The surface that this nanobody covered on its target, a DUF424 family protein from a Desulfurococcaceae archaeon, was a largely hydrophobic patch of strands and a neighbouring helix, with charged residues around the rim.

Target sequence: MTSGRKIYVKIYNVEGEVLVAACDVELIGATLIDSTRRVKFYVDPLFFKGELRNPEELVEVLKKASGANLVGKNTVEIALSAGFIHEEAILLVDNVPIAFFTRA

Starting nanobody: QVQLVESGGGLVQPGRSLRLSCAASGYTFSYFEMAWYRQAPGKQRELVASIYFIGITNYADSVKGRFTISRDNGKNTVYLQMNSLKPEDTAVYYCNVSYGRYWGQGTQVTVSS

Modelled complex:
């Protein structure tokens, strides 16, 4: 149900930078563990729980972003399909896709 | 205003340790890749270590196993733990954030007998 998918999107404006935190709604408050890299990543609601957005709205936000942190299968797939990230830049943590991008 | 303040540098003997700190103000830095660079006299500035928002780290080959980058989001601070220091590590160490946009003033590390 692509039109019914919702993503948390939080926008940070820092001195002309537009930075985005986006994650799948079900991942808020989860702790993701990568024992190979010894990473323990908390999907902090204070950081990621922004406004609910559909896929099309997420794409529009990302077009304006100077950088973005993307957590979750739906969030990462949307960004990948829209061309913001490359497949080789996707990291799996606890079987959850994670990606980020920046623009100079 | 984004400001970065490095501290923790100094003069130490080979084999000793130092811990560098970089305190950031002006925004929540945990969204940014944070890095330490260094520049020795007569050399170009080089990447030493970086840390991404999920805590994954990257290190220059010359420091792997000896240096550890870490961060404390609650204190808006990134650290560089430097163990087993060598004379080759002598340099000005710079904190860098926000995808290369913001630099600290640097802190001198000198490793000498």
């Amino acid at each position: 149900m692509t039109s019914g998918r919702k993503i948390y999107v939080k926008i940070y404006n820092v001195e002309g930078e537009v930075l985005v935190a986006a994650c799948d709604v079900e991942l808020i408050g989860a702790t993701l563990i990568d024992s190979t890299r010894r990473v323990k990543f908390y999907v902090d609601p204070l950081f990621f729980k922004g406004e609910l957005r559909n896929p099309e709205e997420l794409v529009e936000v990302l077009k304006k972003a100077s950088g973005a942190n993307l957590v979750g299968k739906n969030t990462v797939e949307i960004a990948l399909s829209a061309g913001f990230i490359h497949e080789e830049a996707i990291l799996l943590v606890d079987n959850v896709p994670i990606a980020f991008f920046t623009r100079a | 205003q984004v400001q970065l303040v490095e501290s923790g540098g100094g003069l130490v003997q080979p084999g000793r340790s130092l811990r560098l700190s970089c305190a950031a103000s002006g925004y929540t830095f945990s969204y940014f890749e944070m890095a330490w660079y260094r520049q020795a006299p007569g050399k170009q500035r080089e990447l030493v270590a970086s840390i991404y928002f999920i805590g994954i780290t990257n290190y220059a080959d010359s420091v792997k196993g000896r240096f550890t980058i870490s961060r404390d989001n609650g204190k808006n601070t990134v650290y560089l733990q430097m163990n087993s220091l060598k004379p080759e590590d002598t340099a000005v160490y710079y904190c860098n954030v926000s995808y290369g946009r913001y630099w600290g003033q640097g802190t001198q590390v000198t490793v000498s007998s």

Numbering is sequential along each chain and follows no antibody scheme. At the start, the binder's CDR1 lay against target Val14, Leu19, Phe47 and Asn69, its CDR2 covered the area around target Phe41, Ile98 and Phe100, and its CDR3 reached target Glu17 and Thr102. All substitutions were in the binder. Every structure and effect on binding was a computational prediction, not a measurement.

## Variant 1: CDR1 and CDR3

The predicted interface for Tyr27→Lys + Arg101→Gly was worse than that of the starting design. Binder Tyr27 had rested against target Val14, and binder Arg101 had formed a salt bridge with target Glu17. The variant could not be placed reliably, and either loss may have been responsible.

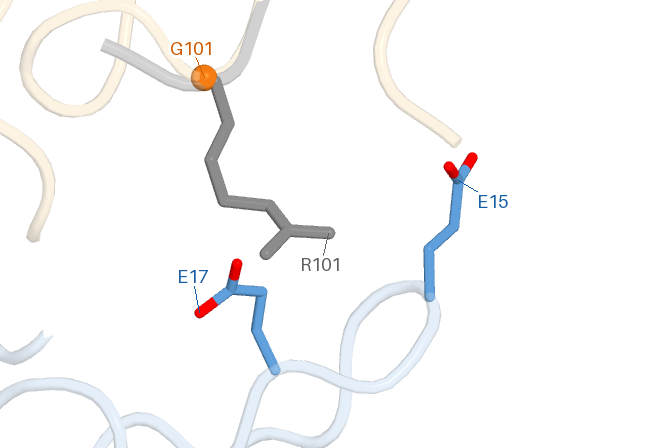
Arg101→Gly near target Glu15 and Glu17, with the old side chain gray, the new one orange and target residues blue. The close-ups each come from a single predicted structure, whose polar contacts are dashed; some don't hold up in repeat predictions, and the text doesn't count them.

## Variant 2: positions 31, 98 and 99

Upon Tyr31→Trp + Ser98→Thr + Tyr99→Glu, the complex was predicted to form less readily. Binder Tyr31 had touched target Phe47 and made a backbone hydrogen bond to Asn69, while binder Tyr99 met target Thr102 and binder Ser98 had no steady partner. No dependable pose emerged to separate the effects of added bulk and added charge.

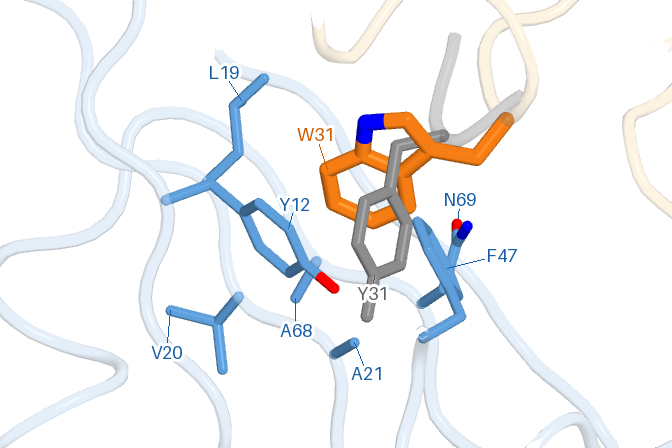
Tyr31→Trp among target Tyr12, Leu19, Phe47 and Asn69.

## Variant 3: position 102

With Tyr102→Asp installed, the nanobody was expected to be an inferior binder. This CDR3 tyrosine had only grazed target Glu15. Repulsion between the two acids was plausible, although the variant's placement was too uncertain to show it.

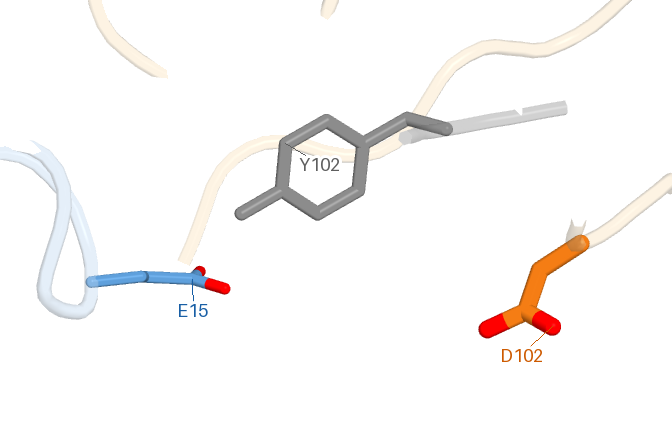
Tyr102→Asp beside target Glu15.

## Variant 4: two tyrosines

The Tyr52→Ser + Tyr99→His variant was predicted to bind about as strongly as the running best, and was not kept. Serine retained only a trace of the CDR2 tyrosine's contact with target Phe100, while histidine still lay against target Thr102. Neither tyrosine appeared indispensable.

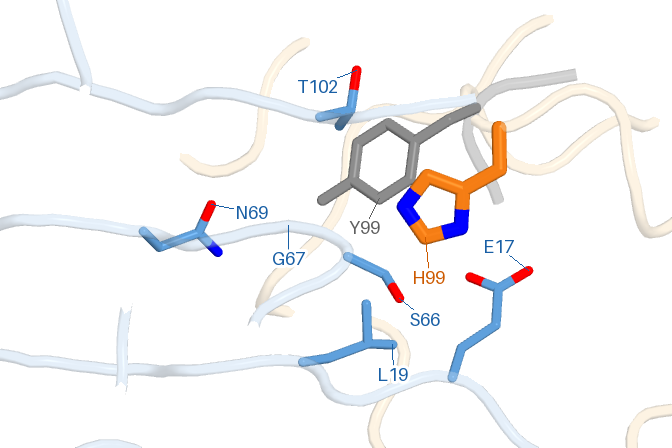
Tyr99→His with target Glu17, Leu19 and Thr102.

## Variant 5: position 53

For Phe53→Leu, the computed interface was far worse than that of the running best. This CDR2 ring had nestled among target Phe41, Phe48, Asn69, Val71, Ile98 and Phe100. Leucine gave no reliable pose, suggesting that this pocket needed the size and flat shape of a ring as well as hydrophobicity.

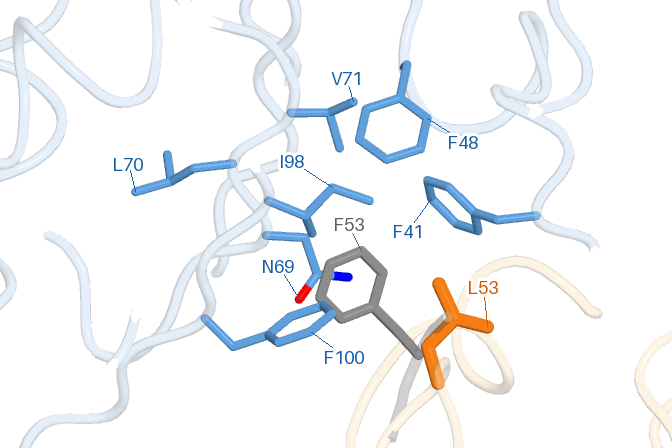
Phe53→Leu among target Phe41, Phe48, Val71 and Phe100.

## Variant 6: positions 30, 31 and 102

After Ser30→Phe + Tyr31→Met + Tyr102→Glu, the modelled complex formed less readily, and its arrangement was uncertain. Binder Ser30 had made no lasting contact. Removing the ring beside target Phe47 could have hurt, as could placing another acid near target Glu15.

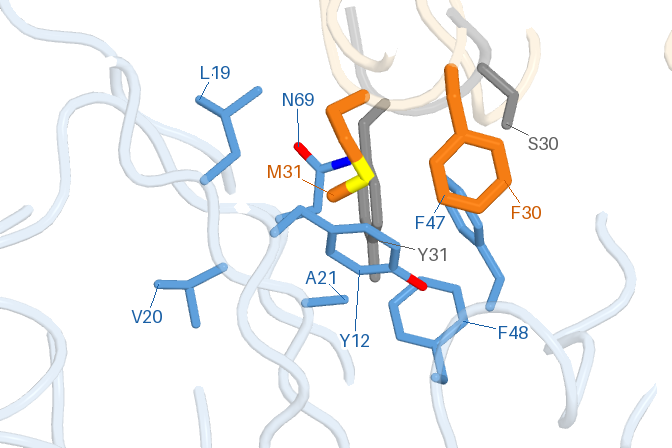
Tyr31→Met and Ser30→Phe near target Tyr12, Phe47 and Phe48.

## Variant 7: all three loops

Carrying Ser30→Phe + Gly55→Ser + Arg101→Asn, the nanobody was predicted to be a far inferior binder. Asparagine could not replace the arginine's salt bridge to target Glu17, and serine may have strained CDR2 where glycine had skimmed target Val39. Without a trustworthy pose, the cause remained open.

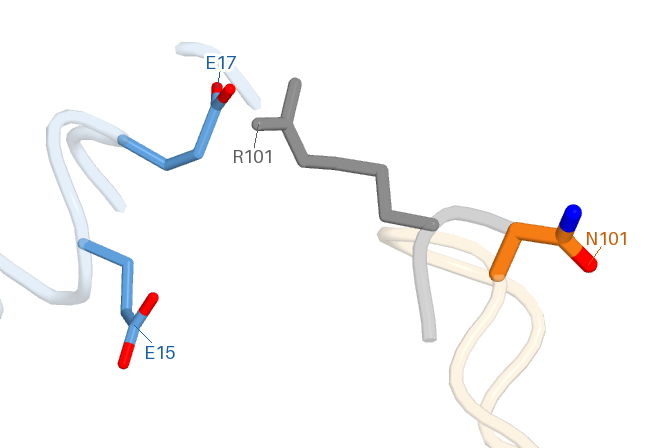
Arg101→Asn beside target Glu15 and Glu17.

## Variant 8: two valines

The Ser30→Val + Phe53→Val variant seemed, by computation, to bind less strongly than the running best. It found no settled position. A short, branched valine probably could not fill the space that the ring had occupied beside target Phe41 and Phe48.

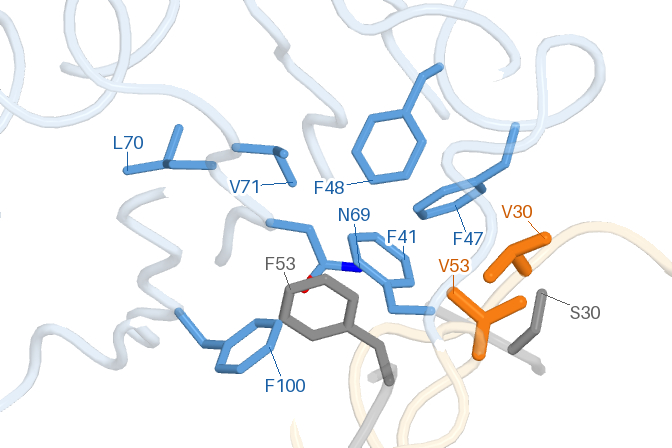
Phe53→Val and Ser30→Val with target Phe41, Phe47 and Phe48.

## Variant 9: within CDR3

The predicted interface for Tyr99→Phe + Tyr102→Arg was about equal to that of the running best. The phenylalanine traded target Thr102 for Glu17, Leu19, Ser66 and Gly67, and the arginine formed a salt bridge with target Glu15. Binder Val2 gained target Val14, but binder Arg101 stopped packing against target Glu17. The new contacts brought no evident net gain, so the starting design stayed.

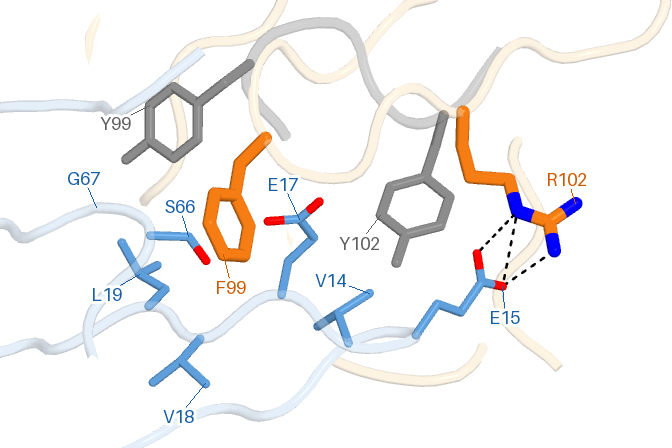
Tyr99→Phe and Tyr102→Arg with target Glu15, Glu17 and Leu19.

## Variant 10: positions 30, 53 and 99

Upon Ser30→Thr + Phe53→Leu + Tyr99→Glu, the complex was expected to form far less readily. No credible pose was found. The leucine had done comparable damage alone, so losing the ring from the target's Phe41 pocket could have been enough.

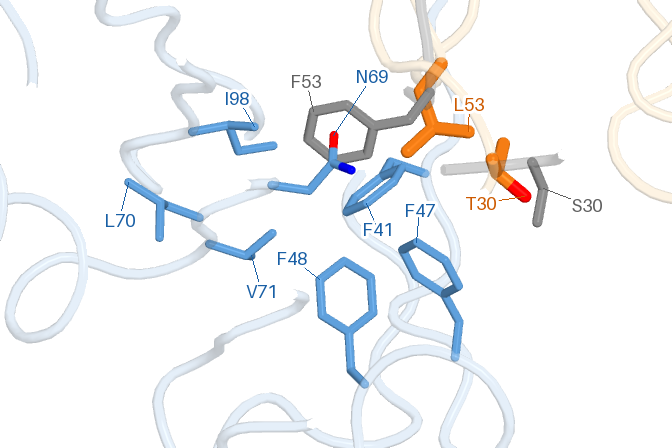
Phe53→Leu and Ser30→Thr near target Phe41, Phe47 and Ile98.

## Variant 11: positions 28, 56 and 98

With Thr28→Pro + Ile56→Trp + Ser98→Phe installed, the nanobody was predicted to be a superior binder and became the running best. Proline kept the contact with target Phe47 and added Tyr12. Isoleucine had touched target Arg37 and Val39, whereas tryptophan lay against Arg37, Leu91 and Asp34 and hydrogen-bonded to that aspartate. Phenylalanine reached target Glu17, Leu19 and Ser66 from a previously idle position. Burying more surface probably helped, although no single substitution could be credited.

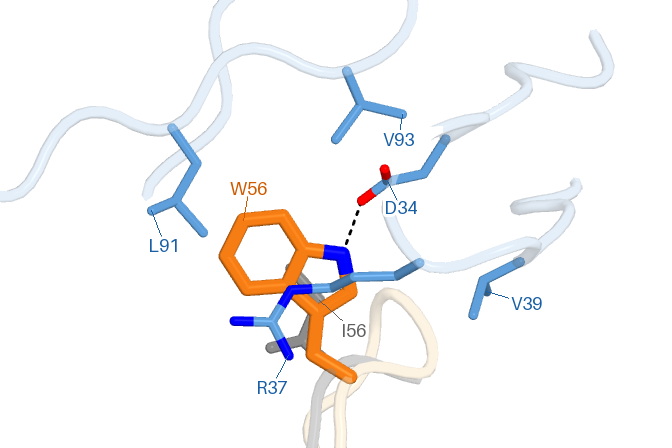
Ile56→Trp with target Asp34, Arg37, Val39 and Leu91.

## Variant 12: position 56

The Trp56→Gly variant was computed to bind far less strongly than the new running best, and could not be positioned with confidence. Glycine removed the indole that had engaged target Asp34, Arg37 and Leu91, and may also have loosened CDR2.

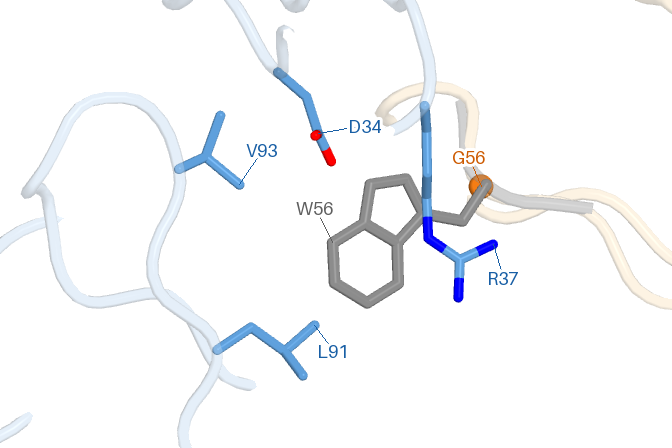
Trp56→Gly beside target Asp34, Arg37 and Leu91.

## Variant 13: a hydroxyl at position 53

For Phe53→Tyr, the modelled interface was far worse than that of the running best, with no convincing pose. Tyrosine adds only a hydroxyl, so the mostly nonpolar target pocket probably lacked either room or a hydrogen-bond partner for it.

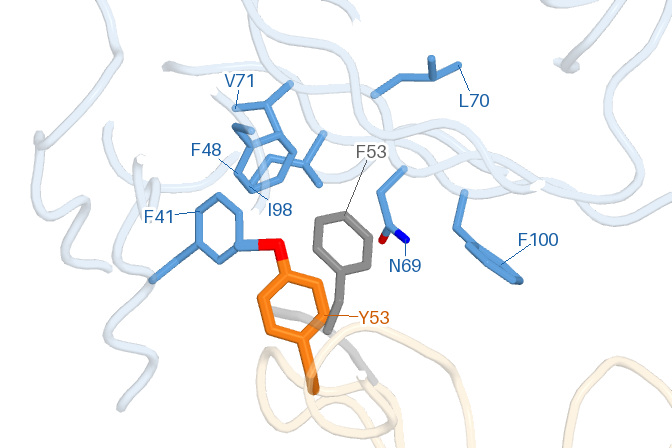
Phe53→Tyr among target Phe41, Phe48, Val71 and Ile98.

## Variant 14: a charge at position 31

Following Tyr31→Arg, the complex was predicted to form far less readily. In the running best, this tyrosine had touched target Phe47 and Asp44, with a hydrogen bond to Asp44 and a backbone one to Asn69. Despite the nearby acid, arginine yielded no clear pose, perhaps because a flexible, charged chain suited the adjoining hydrophobic surface poorly.

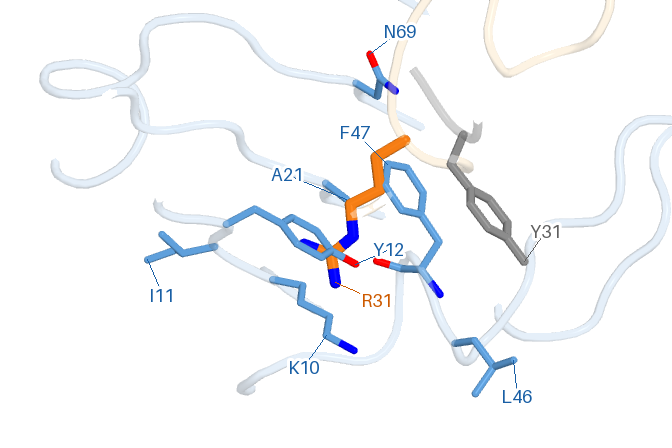
Tyr31→Arg near target Lys10, Tyr12 and Phe47.

## Variant 15: positions 30 and 34

With Ser30→Met + Met34→Arg in CDR1, the nanobody was expected to be a superior binder, and both substitutions were carried forward. Neither position touched the target steadily before or after, and binder Phe98 lost its contact with target Glu17. The contacts did not explain the gain.

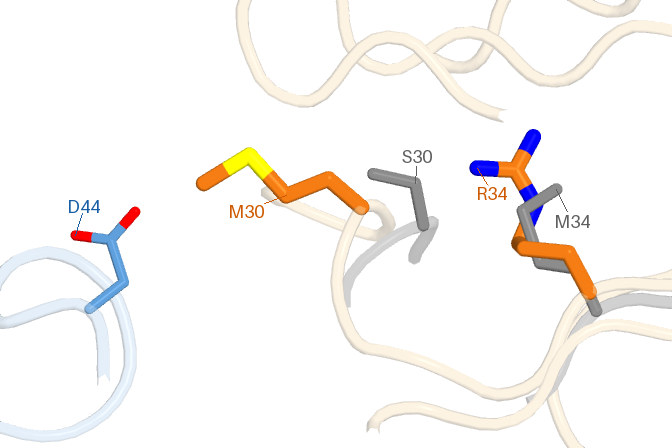
Ser30→Met and Met34→Arg with target Asp44.

## Variant 16: the hydroxyl at position 31

The Tyr31→Phe variant was predicted to bind far more strongly than the running best, and replaced it. The ring gave up target Asp44 and settled among Tyr12, Leu19, Val20, Ala21, Phe47 and Asn69. Shedding the hydroxyl presumably let it enter this largely nonpolar pocket, where burial was worth more than the old hydrogen bonds.

The surrounding contacts shifted too. Binder Pro28 took over target Val14 from binder Tyr27 and Phe29, the latter now met target Asp44 and Leu46, and binder Phe32 left target Phe47.

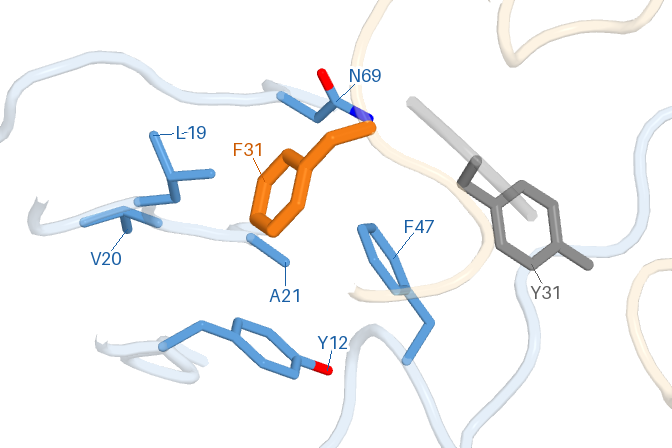
Tyr31→Phe among target Tyr12, Leu19, Val20, Ala21 and Phe47.

## Variant 17: positions 31, 32 and 55

The computed interface for Phe31→Met + Phe32→Met + Gly55→Leu was far worse than that of the running best. Binder Phe31 had filled its pocket, while binder Phe32 spanned target Leu19, Gly67, Ala68, Phe100 and Thr102. Flexible methionines may have replaced the rings poorly, or leucine may have crowded target Val39, but the pose was too uncertain to tell.

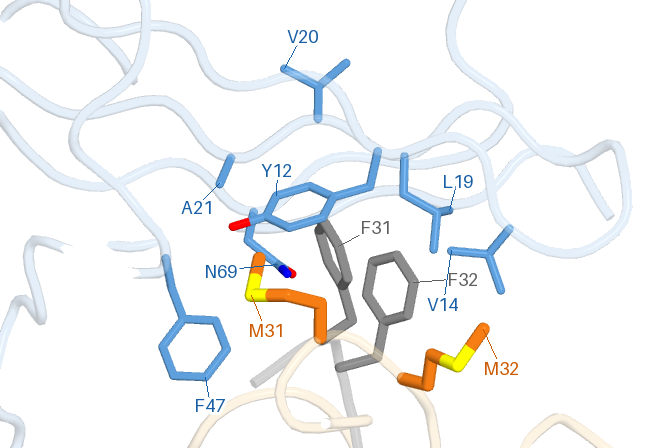
Phe31→Met and Phe32→Met near target Tyr12, Leu19 and Phe47.

## Variant 18: positions 30, 56 and 98

Upon Met30→Arg + Trp56→Ile + Phe98→Ala, the modelled complex formed far less readily. Binder Met30 had by now come to rest on target Phe41 and Phe47, with a backbone hydrogen bond to Asn69. Arginine kept only Phe47 and added a salt bridge to target Asp44. Isoleucine exchanged target Asp34 and Leu91 for Val39, and alanine lost target Glu17, Leu19 and Thr102. Binder Pro28 and Phe29 also gave up their recent gains. The new salt bridge apparently could not offset so much lost packing.

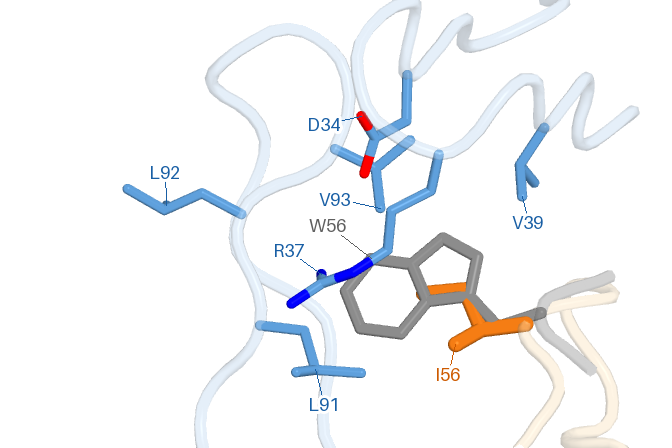
Trp56→Ile with target Asp34, Arg37, Val39 and Leu91.

## Variant 19: positions 31 and 98

The Phe31→Trp + Phe98→Leu variant was expected to bind far less strongly than the running best. Tryptophan sat against target Asp44 and Phe47, much as tyrosine had, which suggested that it was too large for the pocket. Leucine kept only target Leu19, and binder Met30 lost target Phe41 as neighbouring contacts rearranged. Either substitution may have contributed.

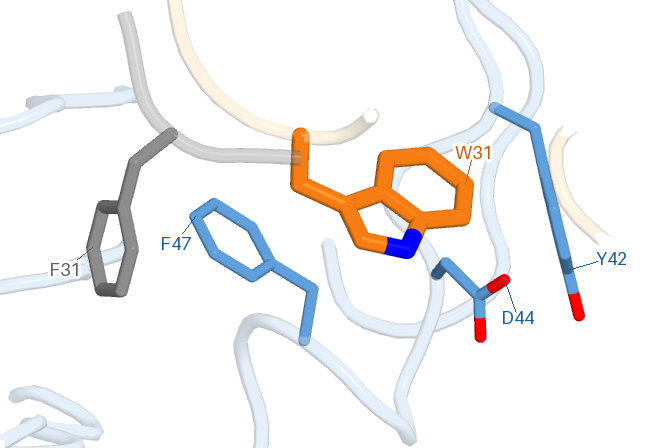
Phe31→Trp beside target Tyr42, Asp44 and Phe47.

## The resulting design

The best design overall was variant 16, carrying Thr28→Pro + Ser30→Met + Tyr31→Phe + Met34→Arg + Ile56→Trp + Ser98→Phe. Its interface was modelled confidently and predicted to be far better than that of the starting design.

Final sequence: QVQLVESGGGLVQPGRSLRLSCAASGYPFMFFERAWYRQAPGKQRELVASIYFIGWTNYADSVKGRFTISRDNGKNTVYLQMNSLKPEDTAVYYCNVFYGRYWGQGTQVTVSS

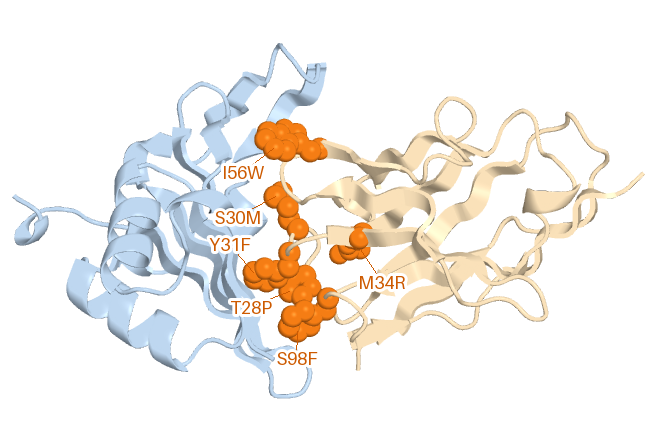
The whole final complex, with the target pale blue, the binder pale orange and side chains that differ from the start as orange spheres.

The predictions favored phenylalanine in two target pockets: binder position 31 against target Tyr12, Leu19 and Ala21, and binder position 53 against target Phe41 and Ile98. They also favored tryptophan at binder position 56, combining packing with a hydrogen bond to target Asp34. Binder Pro28, Met30, Phe32 and Phe98 extended the hydrophobic contact, and binder Arg101 paired with target Glu17, although none of these was changed alone. Binder positions 52 and 99 tolerated some variation.

The predictions argued against smaller aliphatic residues at binder position 53, a hydroxyl on either pocket ring, arginine and probably tryptophan at 31, glycine at 56, and an acid at 102 beside target Glu15.